Fitting a helical minibinder to Arp2/3 complex subunit 5

How does a small protein hold on to a helical surface where greasy side chains lie among polar and charged ones? It has to cover the nonpolar patches without crowding them or burying a polar group that has no partner. That is the problem posed by this site on actin-related protein 2/3 complex subunit 5 from Zoopagales. The structures and binding effects described here are predictions from computer-built interfaces, and none has been measured.

The target sequence: MAFRKLDVDSIEEGAFAESDFLPPGVVPAYTPAEAQSIADACSGEVRSLVQRGNYSAALTRALESPIYGNGLDEAKATAAKTVLDVLFSTKVADVPKIIEALNTEQRELLMKYIYRGFAHPENVNCSVLLTWHEKLTEVAGQGSIVRVITDRRTV

The starting binder, 90 residues long: SDSDYEKLLKTLEQFQQALQSLPPDEQYFFEELYEFFKKMVKHYAEKLAKNEDPEENEKEASKIMTAFTHILSAFRSLDPKNKEKEKLLQ

In silico complex, binder last:
């Protein structure tokens, strides 16, 4: 569960005062334009690393700047596509090595993006995502799944 | 392939039952995962109806079942009577 949707009508009925009405871990840190600029810069850098065949560095860079917060759907979509494109470009044989190079925080963030991909299976290579999910779970363990699905910050 | 679809539907029912066994305030956190798996099963049904690559469809069903198994195991670890849940919530 990298994703938790609030009822938009319910949110709009509540008086929005800044962070007082946001769940913990969902902070309006960026304007939409700022978030989009961060996501676009990341996408360009990651694409360059992929073109040079450096998939481990590409995934590490893709995971450096997660976009959290409400109202940032376009930037979140850009960031998610950046991560997923690395996964789809990576040879299956290299997947375990790349996961071992990630730290715990990066592995849990990656799992959030995998679950986001499952939410829209028509737009992704499901076989590749399922392979990454399997290999990532073998390394990160069941506890990481529980932490990811209970984390209120959504990508 | 029809048999794989029936297995996926049965697993989805087991997922819903596991979700209902959680306290109501915890059910909220896992409802989105149930929606993900419903979408995955629907996506598989659409590929099965097209029947363009039966061997690929069978492999996809197996991988979906594996993902279900891992997530069901995570749900069971959240059972209040399970010591692992207490560790993870701290």
């Amino acid at each position: 569960m990298a994703f938790r949707k609030l009822d938009v009508d319910s949110i709009e009925e509540g008086a929005f005062a800044e962070s007082d009405f946001l769940p913990p871990g969902v902070v309006p840190a960026y304007t939409p334009a700022e978030a989009q600029s961060i996501a676009d810069a990341c996408s360009g850098e990651v694409r360059s690393l992929v073109q040079r065949g450096n998939y481990s560095a590409a995934l590490t860079r893709a995971l450096e700047s997660p976009i959290y917060g409400n109202g940032l759907d376009e930037a979140k979509a850009t960031a998610a596509k950046t991560v997923l494109d690395v996964l789809f470009s990576t040879k299956v044989a290299d997947v375990p090595k790349i996961i071992e190079a990630l730290n715990t925080e990066q592995r849990e963030l990656l799992m959030k993006y995998i679950y986001r991909g499952f939410a829209h299976p028509e737009n992704v290579n499901c076989s590749v995502l399922l392979t990454w999910h399997e290999k990532l779970t073998e390394v990160a363990g069941q506890g990481s799944i529980v932490r990811v699905i209970t984390d209120r910050r959504t990508v | 392939s029809d048999s794989d679809y029936e297995k996926l539907l049965k697993t989805l029912e087991q997922f819903q039952q596991a979700l209902q066994s959680l306290p109501p305030d915890e059910q909220y956190f896992f409802e989105e995962l149930y929606e993900f798996f419903k979408k995955m099963v629907k996506h598989y049904a659409e590929k099965l109806a097209k029947n363009e690559d039966p061997e690929e469809n069978e492999k996809e069903a197996s991988k979906i079942m594996t993902a279900f198994t891992h997530i069901l195991s995570a749900f069971r670890s959240l059972d209040p009577k399970n010591k692992e849940k207490e560790k993870l919530l701290q």

Residues numbered above 90 belong to the target, and lower numbers to the binder unless stated otherwise. In the starting model, the binder's second helix lays Phe30 and Leu33 on Ile149, Phe36 on Tyr115 and Ala119, Met40 on Phe118, and His43 on Pro121, while Lys39 hydrogen-bonds to the backbone of Ala119. From the third helix, Lys63 hydrogen-bonds to Ser127 and Thr131, His70 rests on Thr137, and Leu78 on Val146. Each trial is made on the working design, the best so far, and is compared with it.

1. If the binder carried F29H + I64V + L78Y, would its predicted binding get stronger? No, it would weaken instead. Phe29, in the second helix, only grazes Ile149, Thr150 and Arg152. In the third helix, Ile64 brushes Leu130 and Leu78 packs against Val146. The variant has no reliable pose, so its contacts are unknown. A bulkier, more polar tyrosine may suit Val146 poorly, but any of the three substitutions could be responsible.

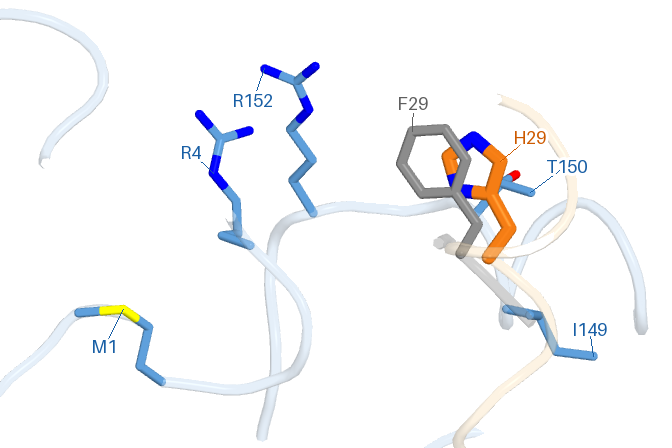
F29H near the target's Ile149, Thr150 and Arg152, with the old side chain in gray, the new one in orange and target residues in blue. Only one of the repeated predictions is pictured each time, with dashes for its possible hydrogen bonds; some don't hold up in repeat predictions, and the text doesn't count them.

2. Is T11S + M40L predicted to bind better, worse or the same as the working design? About the same. Position 11, in the first helix, makes no lasting target contact as either residue. Leu40 keeps methionine's contact with Phe118 and adds Cys126, while Phe29 settles against Thr150. One nonpolar side chain appears to stand in for another, and the starting binder remains the working design.

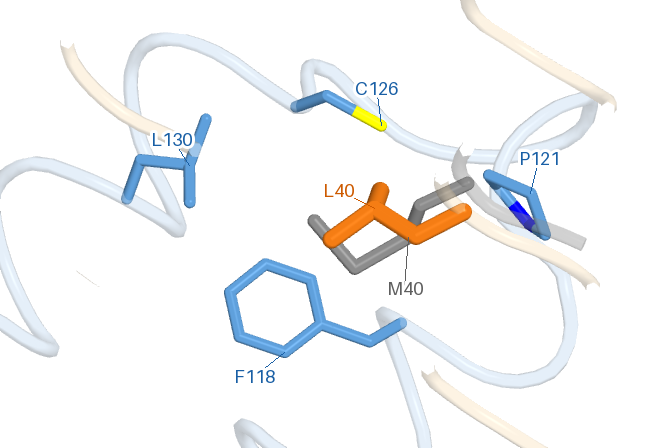
M40L beside the target's Phe118, Pro121, Cys126 and Leu130.

3. What is the effect of Q20K + F30W on predicted affinity? It decreases. Gln20, in the first helix, has no stable contact with the target, whereas Phe30 lies on Ile149. The variant cannot be placed with confidence. Tryptophan's larger ring may be hard to accommodate in this arrangement, although the added positive charge at 20 cannot be ruled out.

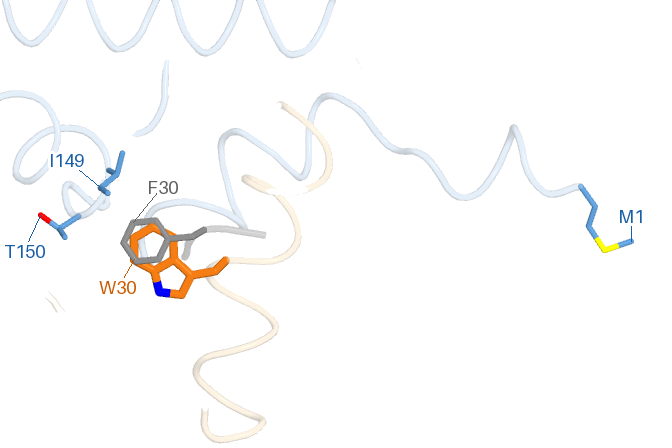
F30W with the target's Met1, Ile149 and Thr150.

4. What is the verdict on H43Y? Neutral, with predicted binding essentially unchanged. His43 rests on Pro121, while Tyr43 finds no steady partner. Aromatic rings often stack well on proline, but this model shows no such pairing for the tyrosine, and the substitution is not kept.

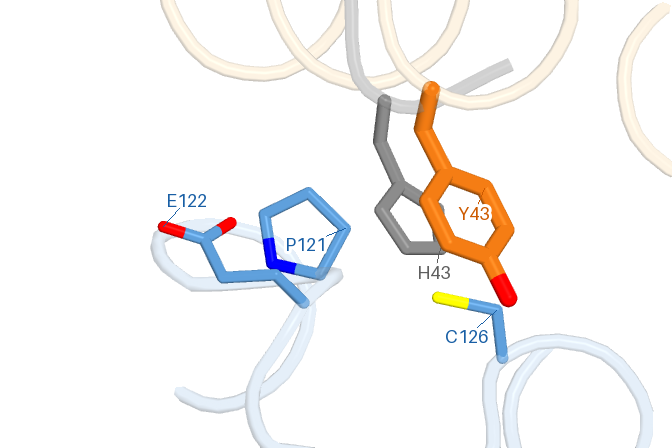
H43Y near the target's Pro121, Glu122 and Cys126.

5. Could F29D + H43Y weaken the interaction? Unlikely; it should stay similar in the predictions. Asp29 turns phenylalanine's glancing contacts into a salt bridge with Arg152, and this time Tyr43 packs on Pro121 and Cys126. Meanwhile, Phe30 loses Ile149. That loss may offset the gains, and an exposed salt bridge often contributes little because water already satisfies both charges. The working design stays as it is.

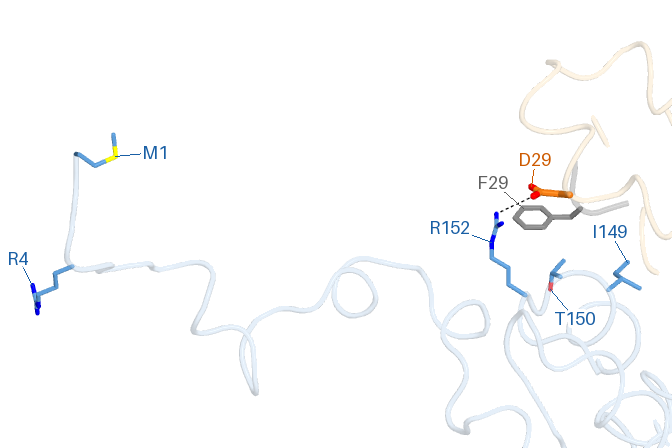
F29D with the target's Arg4, Ile149, Thr150 and Arg152.

6. Would E32V + I64W + S73A make the modelled binding stronger? No, it would be far weaker. Beforehand, Glu32 in the second helix has no steady partner, and Ile64 and Ser73 in the third only skim Leu130 and Gln142, respectively. No trustworthy pose emerges afterward. Tryptophan may crowd position 64, and valine favors helices less than glutamate does, but the trial cannot separate these possibilities.

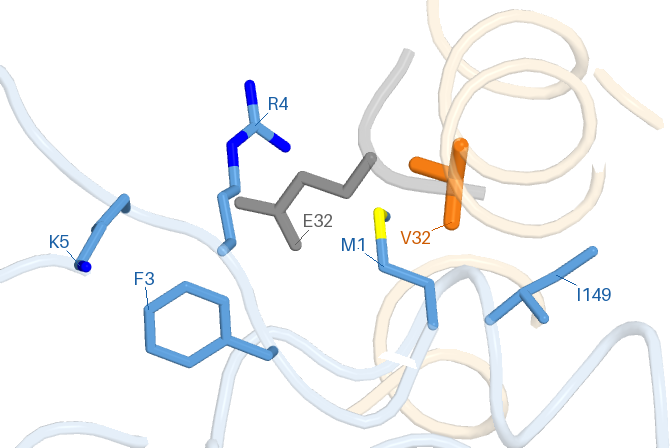
E32V, with the variant laid onto the earlier design's pose, near the target's Phe3, Arg4, Lys5 and Ile149.

7. Does F30W + H43Y come out better, worse or the same in predicted binding? Much worse. The original rings lie on Ile149 and Pro121, and with both enlarged the binder's position becomes uncertain. H43Y alone is neutral, and F30W also appears in trial 3, so suspicion falls on Trp30 in this setting, perhaps aggravated by the tyrosine.

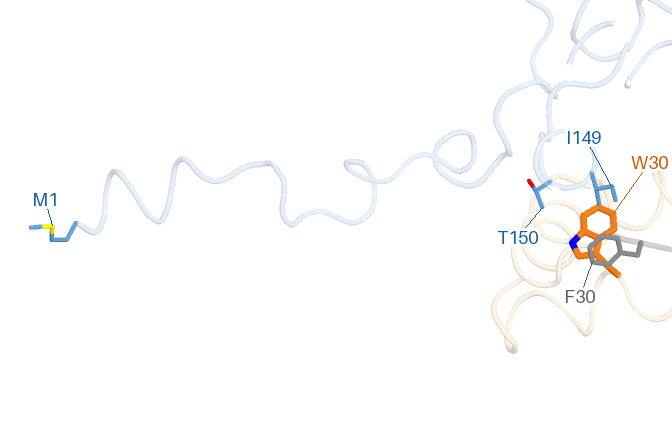
F30W shown against the target's Met1, Ile149 and Thr150.

8. How does K85E affect computed affinity? Affinity falls. Lys85, in the fourth helix, makes no persistent target contact, and the variant yields no dependable pose, so the contacts do not explain the result. Reversing a charge might disturb the binder's own fold or its longer-range electrostatics.

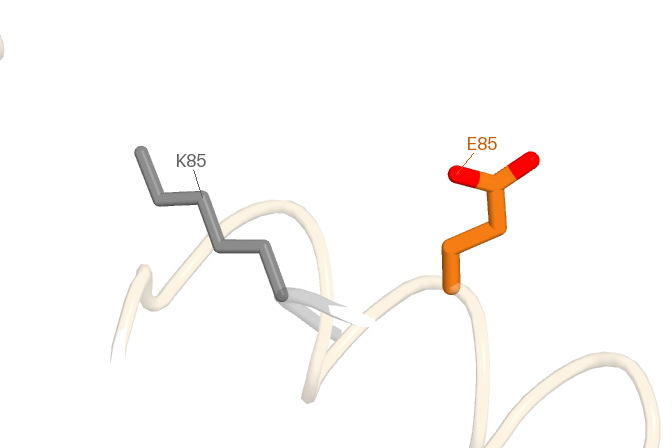
K85E, with the variant laid onto the earlier design's pose and no target residue close enough to draw.

9. Where does the prediction come down on F29Y + M40I + I64M? It is neutral, with binding about level. Tyr29 packs on Arg152, which phenylalanine only grazes, and Ile40 keeps the contact with Phe118. Flexible Met64 sits more fully on Leu130 than isoleucine does. The pose shifts, bringing Ala67 against His133. Closer packing evidently does not guarantee a gain, and none of these substitutions is kept.

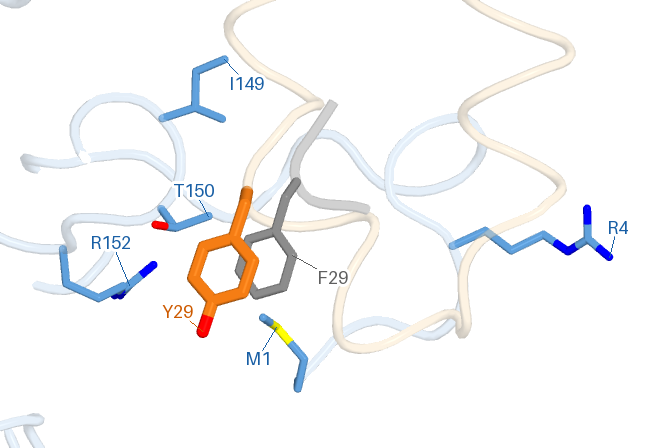
F29Y beside the target's Arg4, Ile149, Thr150 and Arg152.

10. Might F30I weaken the interaction? Yes, the prediction is that it does. Phe30 covers Ile149, while the isoleucine variant has no well-defined pose. Both residues are nonpolar, so greasiness alone seems insufficient. With tryptophan also present in two weaker variants, the starting arrangement may depend on phenylalanine's particular shape, either at the interface or within the binder.

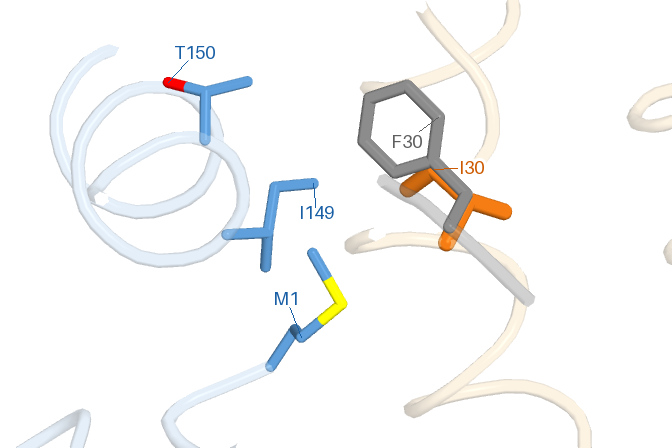
F30I, with the variant laid onto the earlier design's pose, near the target's Met1, Ile149 and Thr150.

11. With F29I + E32R + S73N, would predicted binding get stronger? Yes, it would. Ile29 packs on Ile149, which Phe29 merely brushes, a natural match between aliphatic side chains. Arg32, unlike the glutamate, reaches the target, lightly touching its Glu18, Ile149 and Thr154. Asn73 skims Gln142 much as serine does. The pose shifts, and Met40 gains Leu130. Better nonpolar packing and a positive charge near the target's Glu18 may both help, but no substitution can be credited individually. All three enter the working design.

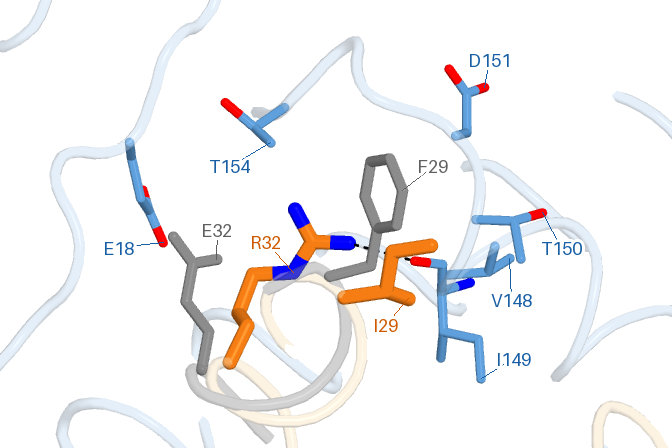
F29I and E32R, with the old binder laid onto the new pose, near the target's Glu18, Ile149, Thr150 and Thr154.

12. Is H43Y + E60L better, worse or the same for predicted binding? Far better. Where His43 touches only Pro121, Tyr43 spreads across Pro121, Glu122 and Cys126. In the third helix, Glu60 grazes Cys126 and Leu130, and Leu60 grazes just Leu130. As the pose shifts, Thr66 gains Glu134, Ile71 gains Ile145 and Ala74 gains Gln142, while Lys39 loses Pro121, Ile64 loses Leu130 and Leu78 loses Thr150. Removing a charge beside this nonpolar patch may let the tyrosine settle. Since H43Y alone is neutral in the starting binder, any benefit from it probably depends on Leu60 or the substitutions from trial 11. Both new residues are carried forward.

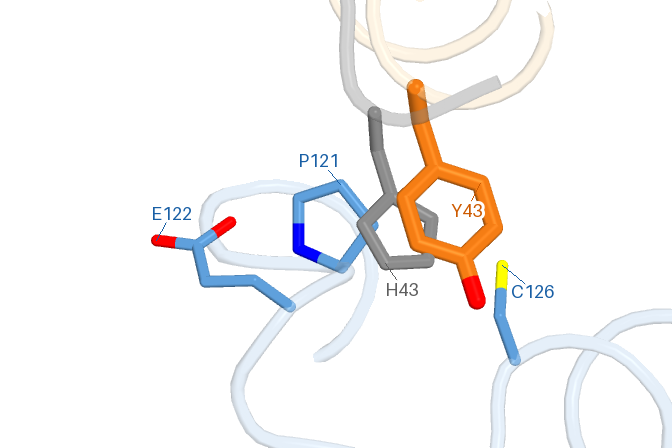
H43Y against the target's Pro121, Glu122 and Cys126.

13. What does Y43E do to predicted affinity? It lowers it. The tyrosine's packing on Pro121, Glu122 and Cys126 disappears, Glu43 holds no steady contact, and the binder takes a different pose. Glutamate offers no flat ring and may be repelled by Glu122. This single substitution supports a real role for Tyr43 in the working design, which keeps it.

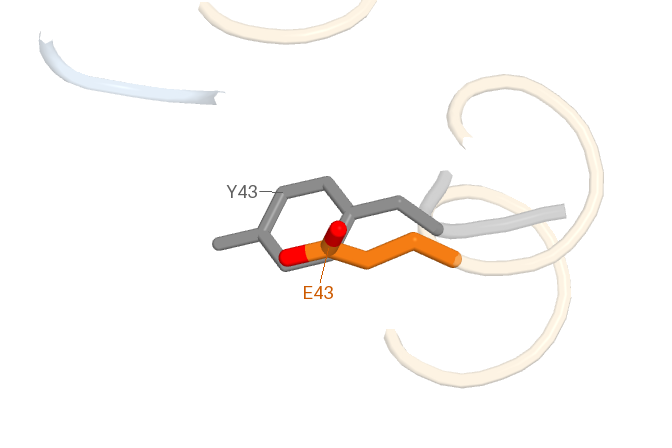
Y43E, with the old binder laid onto the new pose and no target residue near enough to show.

14. What is the verdict on M40L by itself? Favorable: predicted binding improves. Met40 by now touches Phe118, Pro121, Cys126 and Leu130, whereas Leu40 packs only on Phe118 in a shifted pose. The contacts alone do not explain the gain. Leucine is less flexible and may fit more neatly beside Tyr43, which would agree with its lack of benefit in trial 2, where position 43 is histidine. Leu40 joins the working design.

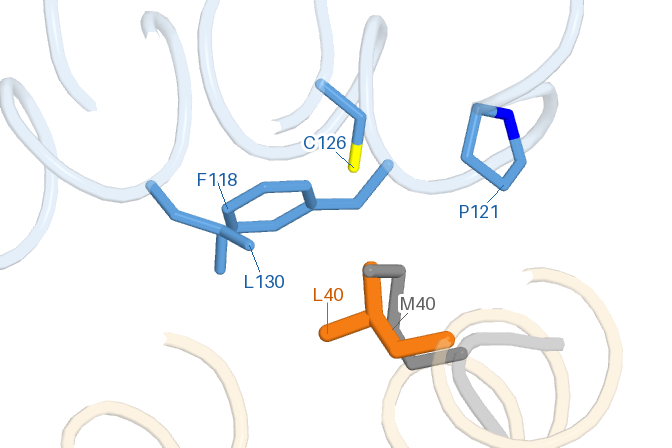
M40L among the target's Phe118, Pro121, Cys126 and Leu130.

15. Could I29D loosen the interaction? Unlikely; predicted binding stays similar. Ile29 now rests on Thr150, Asp29 does the same, and Phe30 regains Ile149. Tolerance of a charge in place of a nonpolar side chain suggests that position 29 lies at a partly exposed rim and contributes little here. The working design retains isoleucine.

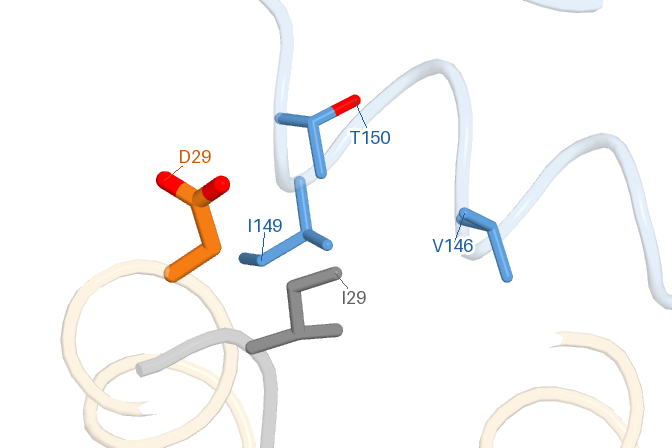
I29D near the target's Val146, Ile149 and Thr150.

16. If the binder carried F30W alone, would its modelled binding get stronger? No, it would stay about the same. In the working design Phe30 has no steady target contact, and Trp30 reaches Val146 without a clear benefit. The intervening pose shifts may have made room for a ring that accompanies weaker predictions in trials 3 and 7. Phe30 stays.

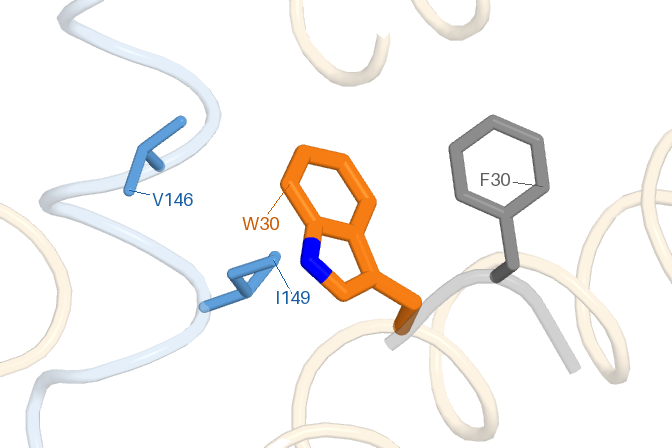
F30W beside the target's Val146 and Ile149.

The best design overall comes from trial 14 and carries F29I + E32R + M40L + H43Y + E60L + S73N. It is predicted to bind far better than the starting binder, and its interface is modelled with confidence.

The final sequence: SDSDYEKLLKTLEQFQQALQSLPPDEQYIFERLYEFFKKLVKYYAEKLAKNEDPEENEKLASKIMTAFTHILNAFRSLDPKNKEKEKLLQ

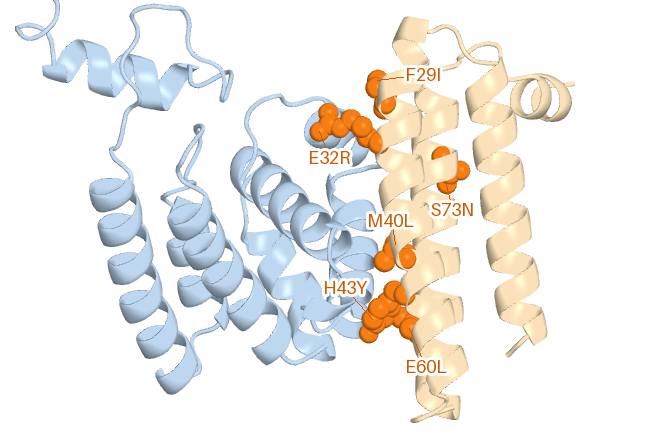
The whole final complex, with the target in pale blue, the binder in pale orange and the side chains that differ from the start as orange spheres.

What does this target want from a binder? The predictions favor a nonpolar stripe along the second helix: Leu33 on Ile149, aromatic Phe36 across Tyr115, Phe118, Ala119 and Ile149, Leu40 on Phe118, and Tyr43 over Pro121, Glu122 and Cys126. Long, basic side chains supply hydrogen bonds, from Arg32 and Lys39 to the backbones of Ile149 and Ala119, and from Lys63 to Ser127 and Thr131. The rest of the third helix sets polar Thr66, His70 and Asn73 against Glu134, His133, Thr137 and Gln142, with Ala74 also on Gln142 and Leu78 on Val146. Many of these positions are never varied, so their importance is inferred from the model.

The best-supported choices are tyrosine at 43 and leucine at 40, in a design that also has uncharged Leu60, while position 29 accepts quite different side chains. The predictions argue against glutamate at 43 and, in the starting binder, against glutamate at 85 or replacing Phe30. Trp64 and Tyr78 deserve caution, though each appears only alongside other substitutions. Throughout, the predictions favor judging a side chain together with its neighbors, since the same substitution can fare differently once the pose has moved.